Q: What is the target, and how does the starting design sit on it?

A: The target is an HTH merR-type domain-containing protein from Acidimicrobiales, possibly just one domain of it, and the binder is a 93-residue minibinder.

Target: MSGYLIAEVAQRTGFSTSALRFYEQNGLVRPGRTPAGYRRYDDEHLETLAFIGRAKGFGLTLDEITELLGLLDQDQCAPVQHRLKDLVDTKIAEAEQRIAELSSFTDELRRVAATLDNHTPDGPCDDTCGCTTDTHPAIVTLSPANHPGVPDTTVS

Starting binder: SKENLEFLKSKSFKKKLKKIIKLLKKAGWSKEEIEEFVSPLIFDIKNGQSEFEGFFGEIDKIKDKKIREKAKKLLKEIQDEFKEFLKELKARQ

Modelled complex:
Amino acid sequence: MSGYLIAEVAQRTGFSTSALRFYEQNGLVRPGRTPAGYRRYDDEHLETLAFIGRAKGFGLTLDEITELLGLLDQDQCAPVQHRLKDLVDTKIAEAEQRIAELSSFTDELRRVAATLDNHTPDGPCDDTCGCTTDTHPAIVTLSPANHPGVPDTTVS
Amino acid sequence: SKENLEFLKSKSFKKKLKKIIKLLKKAGWSKEEIEEFVSPLIFDIKNGQSEFEGFFGEIDKIKDKKIREKAKKLLKEIQDEFKEFLKELKARQ
């Protein structure tokens, strides 16, 4: 009889033990217990966790993943495929909107860069150089809080 | 990570963890239930995982409001300290 304790599952799945508990608390996985009361996962639980990981990778919410798991328990392929297609289409539309927003932001930055290239002050930076003033409306609209795509992680 | 063991050895972490264990005992948790909370928490810290939502979720089930809020506060303090430790460790590199 195979069985895995929570630390082994975390190692195999890449989930933290905190995340594994969170999925249990939300009814996505129901591990068994050892005689001593420790959580025991089986291979079926690992398959469910692998599905959760993939679905999270597609940007599905916890509620959406729970719905899909419920349909899978009914062993009816057509409803699962139909619902998954709808969810994926929604994620595609959301991704397309984000691309449009980033494209618009990139266009704004290019306009600012072109403005700076056309105005090249000589000498030290002061109030007349334009790079530090609010007299350039295109620059005024830029905010660090709206700088998309800057990760706080690795550069690849 | 070997560097994360430094956090586990800190006086601040050990003190707060001892306080949490006392609160869990007071809430009626068995030795086994406490081990099932503590050992995985340490495992996650060793692996640089700082999003403790599952552990907060278990504390939220404590019936006694005063014990629950004290334990939640201590765990939040550990989380914030560990997140700051990870930022400092990253800056060393």
């Amino acid at each position: 009889m195979s069985g895995y304790l929570i630390a082994e599952v975390a190692q195999r799945t890449g989930f933290s033990t905190s995340a594994l508990r969170f999925y249990e608390q939300n009814g996505l996985v129901r591990p068994g217990r050892t005689p001593a009361g420790y959580r025991r996962y089986d291979d079926e639980h690992l398959e469910t966790l692998a599905f959760i990981g993939r679905a999270k990778g597609f940007g599905l919410t916890l509620d959406e993943i729970t719905e899909l798991l419920g349909l899978l328990d009914q062993d009816q392929c057509a409803p699962v495929q139909h619902r998954l297609k709808d969810l994926v289409d929604t994620k595609i539309a959301e991704a397309e909107q984000r691309i449009a927003e980033l494209s618009s932001f990139t266009d704004e930055l290019r306009r600012v860069a072109a403005t700076l290239d056309n105005h090249t002050p000589d000498g030290p930076c002061d109030d007349t150089c334009g790079c530090t003033t609010d007299t350039h409306p295109a620059i005024v609209t830029l905010s660090p809080a709206n700088h998309p795509g800057v990760p706080d992680t690795t550069v690849s | 990570s070997k560097e994360n063991l430094e956090f586990l050895k800190s006086k601040s972490f050990k003190k707060k963890l001892k306080k949490i264990i006392k609160l869990l005992k007071k809430a009626g948790w068995s030795k086994e239930e406490i081990e099932e909370f503590v050992s995985p928490l340490i495992f996650d810290i060793k692996n640089g995982q700082s999003e403790f939502e599952g552990f907060f979720g278990e504390i939220d089930k404590i019936k006694d409001k005063k014990i629950r809020e004290k334990a939640k506060k201590l765990l939040k303090e550990i989380q914030d300290e560990f997140k700051e430790f990870l930022k400092e460790l990253k800056a060393r590199q």

The binder's helices 3 and 4 and the loop between them lie against the target's Ser16, Thr17, Ser18 and Arg21, reaching to Tyr38 and Arg39. All structures and outcomes here are computed, with no experimental confirmation. Every swap is in the binder, and each step builds on the baseline, the best design so far.

Q: Glu53, in helix 4, rests on the target's Phe22, and its backbone hydrogen-bonds to Ser18. Does swapping glutamate 53 to glutamine strengthen binding?

A: Yes, predicted binding strengthens, and this becomes the baseline. The contacts are unchanged, but a neutral amide may suit the aromatic ring better than a negative charge.

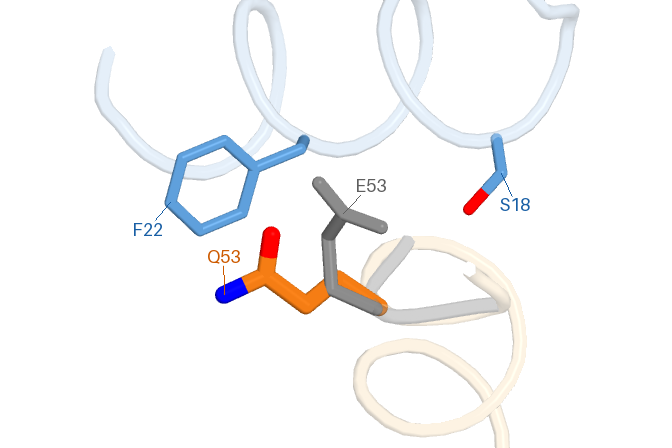
Glutamate 53 to glutamine beside Ser18 and Phe22, with the old side chain gray, the new one orange and target residues blue. Here and below, any dashes link polar atoms that lie close in one sampled model; some don't hold up in repeat predictions, and the text doesn't count them.

Q: In helix 3, Pro40 touches the target's Ile6 and Thr17, while Ile45 has no lasting contact. Glu51, in the loop, bonds to Ser18 through its backbone. Is binding worse or better with proline 40 to aspartate, isoleucine 45 to valine and glutamate 51 to aspartate?

A: Better, as modelled, and all three carry forward. Asp40 forms a salt bridge with the target's Arg21, which Glu36 gives up while gaining one with Arg33. Asp51 hydrogen-bonds to Ser18. Better charge pairing may explain the gain, though no swap is isolated.

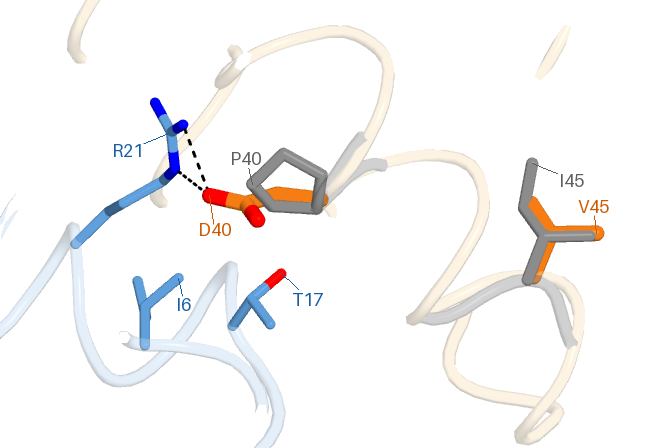
Proline 40 to aspartate and isoleucine 45 to valine, with the target's Ile6, Thr17 and Arg21.

Q: Glu36, in helix 3, pairs with the target's Arg33 and Arg39. Asp51 bonds to Ser18, and Phe55, in helix 4, lies against Ser18 and Arg21. Up, down or flat for glutamate 36 to glutamine, aspartate 51 to glutamate and phenylalanine 55 to glutamate?

A: Sharply down in the prediction, with no reliable placement on the target. Losing both a charged anchor and an aromatic surface is a plausible cause.

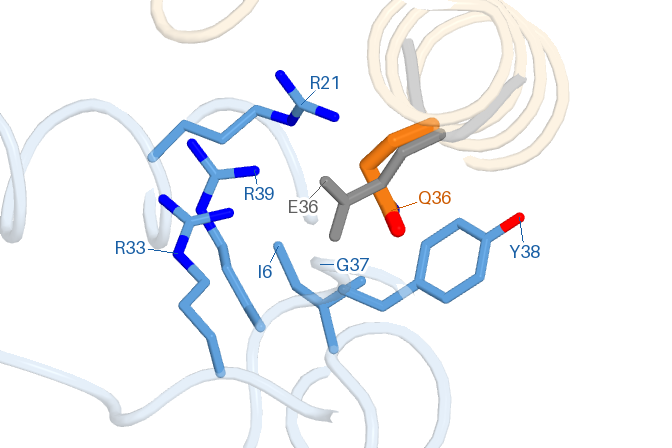
Glutamate 36 to glutamine, overlaid on the baseline's pose near the target's Arg33, Tyr38 and Arg39.

Q: Alongside Glu36's salt bridges, Phe43 in helix 3 covers the target's Ala7, Ala10, Gln11 and Thr17, and Gln53 meets Phe22. Which binds more strongly, the baseline or glutamate 36 to tryptophan, phenylalanine 43 to valine and glutamine 53 to tryptophan?

A: The baseline, by a wide computed margin. Trp53 keeps its contacts, and Trp36 touches Gly37 and Tyr38 but cannot make salt bridges. The smaller Val43 reaches only Ala7 and Thr17. Either loss could matter.

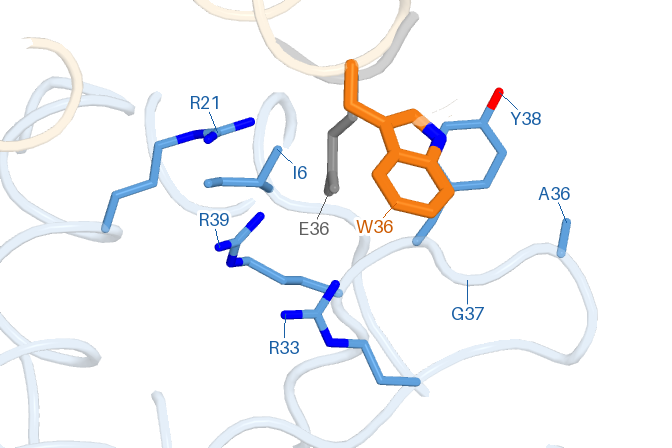
Glutamate 36 to tryptophan near the target's Arg33, Gly37, Tyr38 and Arg39.

Q: Gln49, in the loop, touches the target's Ser16. Gly57, in helix 4, grazes Gln25, and Lys90, in helix 5, has no steady partner. What happens with glutamine 49 to arginine, glycine 57 to methionine and lysine 90 to arginine?

A: Predicted binding increases, and all three join the baseline. Arg49 adds a hydrogen bond to the target's Gly14 backbone, and Met57 settles against Phe22 and Gln25, probably filling space that glycine leaves empty. Arg90 stays out of contact.

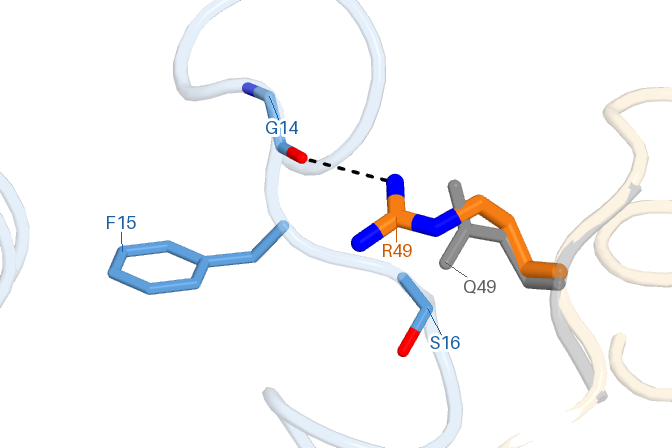
Glutamine 49 to arginine beside the target's Gly14, Phe15 and Ser16.

Q: Glu36 still holds the target's Arg33 and Arg39, Gln53 touches Phe22, and Phe55 meets Ser18 and Arg21. Do glutamate 36 to methionine, glutamine 53 to methionine and phenylalanine 55 to glutamine strengthen binding?

A: No, modelled binding is far weaker, and no dependable pose emerges. Again the acid at 36 and the ring at 55 disappear together, so their effects cannot be separated.

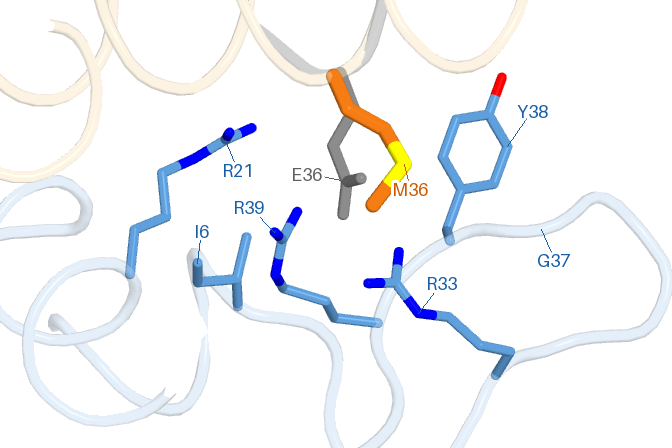
Glutamate 36 to methionine, overlaid on the baseline's pose near the target's Arg33, Tyr38 and Arg39.

Q: Lys19 in helix 2, Ser50 in the loop and Ile59 in helix 4 make no steady target contact. Worse or better with lysine 19 to glutamate, serine 50 to threonine and isoleucine 59 to leucine?

A: Neither; predicted binding is about the same, so the baseline stands. Asp51 gains a backbone bond to the target's Ser18, but none of the new residues engages the target.

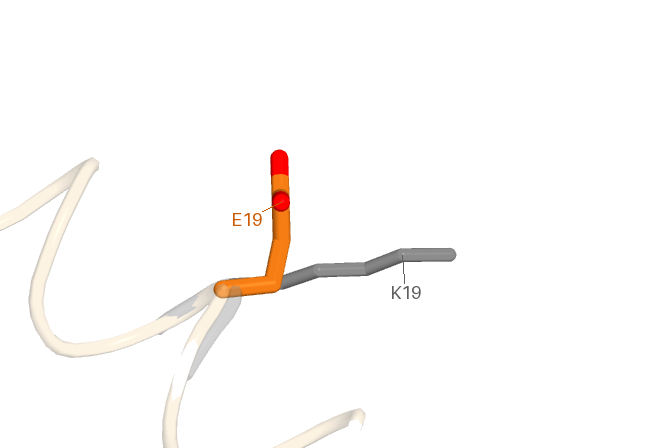
Lysine 19 to glutamate, with no target residue close enough to draw.

Q: Glu58, in helix 4, pairs with the target's Arg21 and Arg39 and hydrogen-bonds to Gln25. Up, down or flat for glutamate 58 to aspartate?

A: Flat in the prediction, and it is not adopted. The shorter acid loses Arg39 but keeps the bonds to Arg21 and Gln25, which apparently suffice.

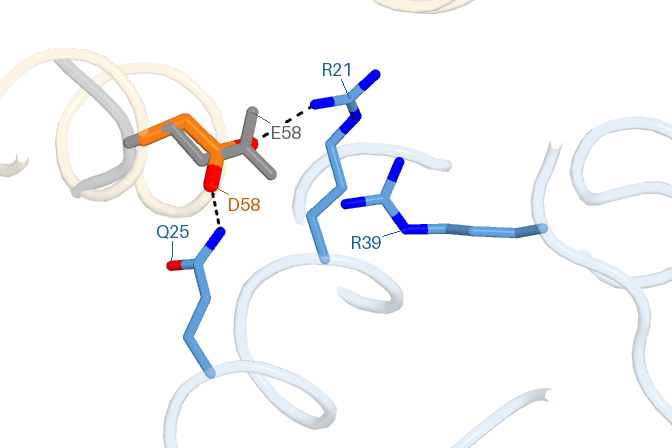
Glutamate 58 to aspartate with the target's Arg21, Gln25 and Arg39.

Q: Lys14, in helix 2, has no lasting target contact. How does lysine 14 to glutamine rank against the baseline?

A: Their predicted binding looks equivalent, so Lys14 stays. Glutamine makes no contact either, and this charge seems to matter little.

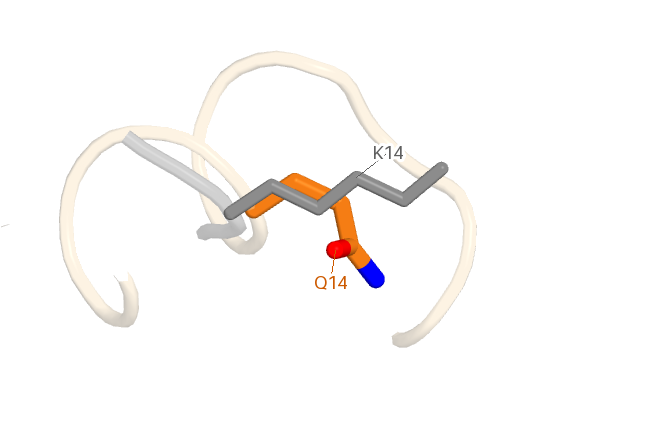
Lysine 14 to glutamine, with no target residue within drawing range.

Q: Lys19 and Ser50 are out of contact, while Glu58 reaches the target's Arg21, Gln25 and Arg39. What if lysine 19 to glutamate, serine 50 to threonine and glutamate 58 to aspartate come together?

A: Computed binding stays put, as does the baseline. Here Asp58 reaches both arginines, suggesting that either acid can serve.

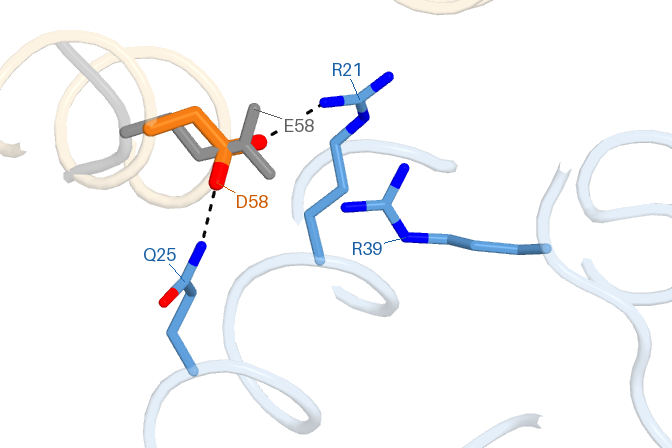
Glutamate 58 to aspartate among the target's Arg21, Gln25 and Arg39.

Q: Phe37, in helix 3, brushes the target's Arg21. Phe52, in the loop, bonds to Ser18 through its backbone, and Phe55 rests on both. Do phenylalanine 37 to glutamate, phenylalanine 52 to tyrosine and phenylalanine 55 to aspartate strengthen binding?

A: No, predicted binding is much weaker, with no trustworthy pose. Replacing two rings with acids may disturb the binder's own packing as well as the interface.

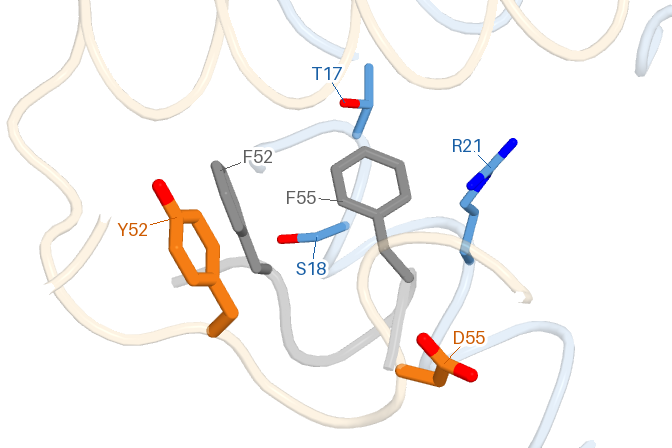
Phenylalanine 55 to aspartate and phenylalanine 52 to tyrosine near the target's Thr17, Ser18 and Arg21.

Q: Glu35, in helix 3, hydrogen-bonds to the target's Tyr38, Arg49 reaches Gly14 and Ser16, and Phe55 covers Ser18 and Arg21. Worse or better with glutamate 35 to valine, arginine 49 to histidine and phenylalanine 55 to aspartate?

A: Far worse, as modelled. Val35 cannot bond to Tyr38, His49 loses Gly14, and Asp55 only skims Ser18. Losing the ring at 55 is a recurring suspect, though all three swaps shed contacts.

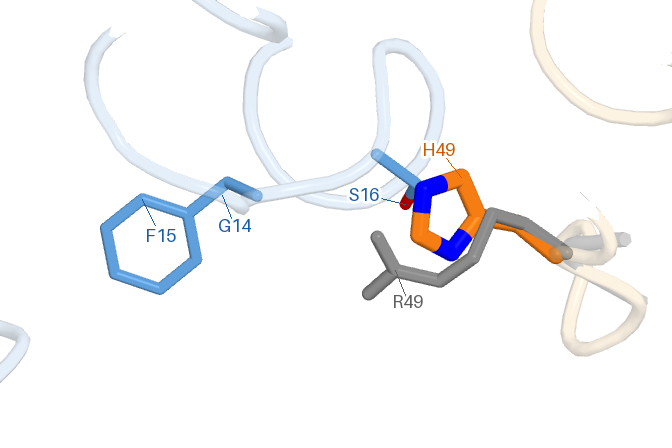
Arginine 49 to histidine beside the target's Gly14, Phe15 and Ser16.

Q: Glu36 pairs with the target's Arg33 and Arg39, Asp40 with Arg21, and Phe52's backbone with Ser18. Up, down or flat for glutamate 36 to proline, aspartate 40 to asparagine and phenylalanine 52 to tyrosine?

A: Steeply down in the prediction, which cannot place the binder with confidence. Two acids facing arginines are gone, and proline may also distort helix 3.

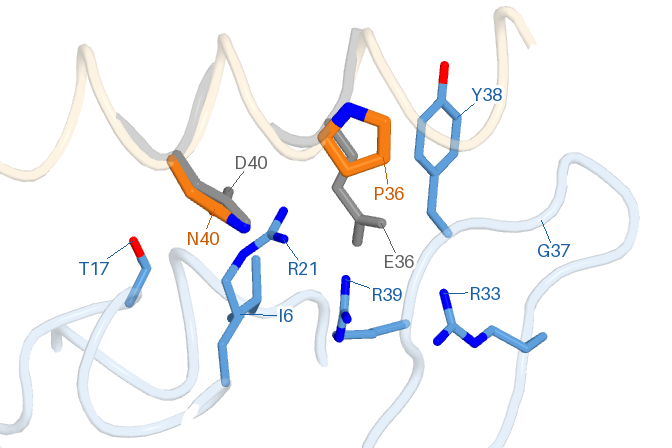
Aspartate 40 to asparagine and glutamate 36 to proline, overlaid on the baseline's pose near the target's Arg21, Arg33 and Arg39.

Q: Phe43 covers the target's Ala7, Ala10, Gln11 and Thr17, Arg49 bonds to Gly14, and Phe52 to Ser18. How do phenylalanine 43 to tyrosine, arginine 49 to methionine and phenylalanine 52 to tyrosine rank against the baseline?

A: About level in predicted binding, so none is kept. Tyr43 preserves most of the packing and bonds to Gln11's backbone. Met49 keeps only Ser16, and Tyr52 hardly meets Ser18. Gains and losses may cancel, but Tyr52 alone seems unlikely to explain the earlier drops.

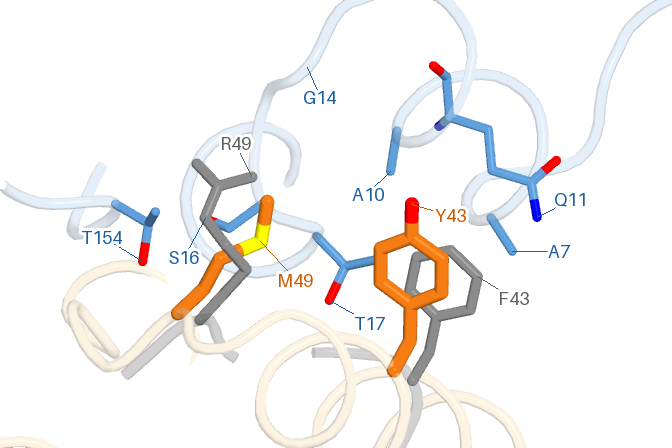
Phenylalanine 43 to tyrosine and arginine 49 to methionine, with the target's Ala7, Ala10, Gln11, Gly14, Ser16 and Thr17.

Q: Phe37 grazes the target's Arg21, Phe52 bonds to Ser18, and Phe55 lies on both. What follows phenylalanine 37 to leucine, phenylalanine 52 to glutamate and phenylalanine 55 to tyrosine?

A: Predicted binding decreases greatly. Leu37 loses contact, Glu52 moves onto Ala19, and Tyr55 keeps Ser18 but not Arg21. Even an added hydroxyl may be unwelcome at 55, although the other swaps could be responsible.

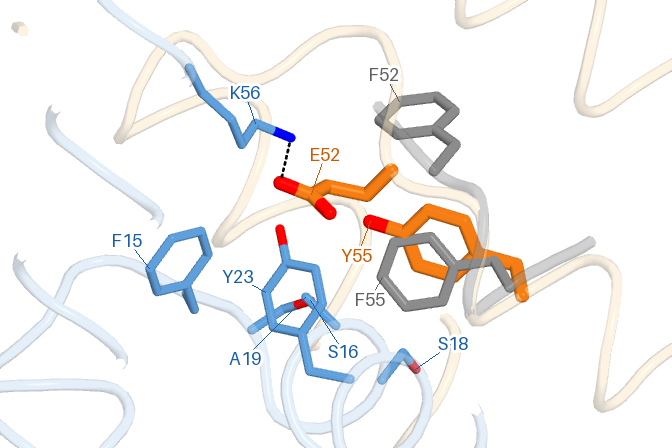
Phenylalanine 55 to tyrosine and phenylalanine 52 to glutamate, with the old binder overlaid on the new pose near the target's Ser16, Ser18 and Ala19.

Q: Which design comes out best?

A: The baseline from step five, carrying Asp40, Val45, Arg49, Asp51, Gln53, Met57 and Arg90. It is predicted to bind far better than the start, with a confidently modelled interface.

Its sequence: SKENLEFLKSKSFKKKLKKIIKLLKKAGWSKEEIEEFVSDLIFDVKNGRSDFQGFFMEIDKIKDKKIREKAKKLLKEIQDEFKEFLKELRARQ

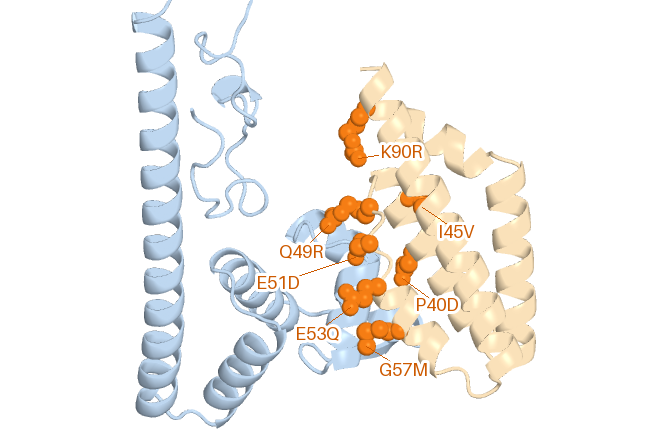
The final complex, with the target pale blue, the binder pale orange and side chains that differ from the start as orange spheres.

Q: What does this target want from a binder?

A: The predictions favor acids at binder positions 36, 40 and 58, facing the target's Arg21, Arg33 and Arg39, with either length tolerated at 58. They favor an aromatic ring at 43 over Ala7 and Ala10, phenylalanine at 55 against Ser18 and Arg21, and neutral Gln53 beside Phe22. Met57 and Arg49 add contacts, though they arrive together. Asp44's bonds to Thr17 and Ser18 persist, but no step tests them.

The predictions argue against replacing Glu36 or Phe55: every variant that does so fares far worse, always with other swaps alongside. Changes confined to residues out of contact with the target offer no clear predicted gain.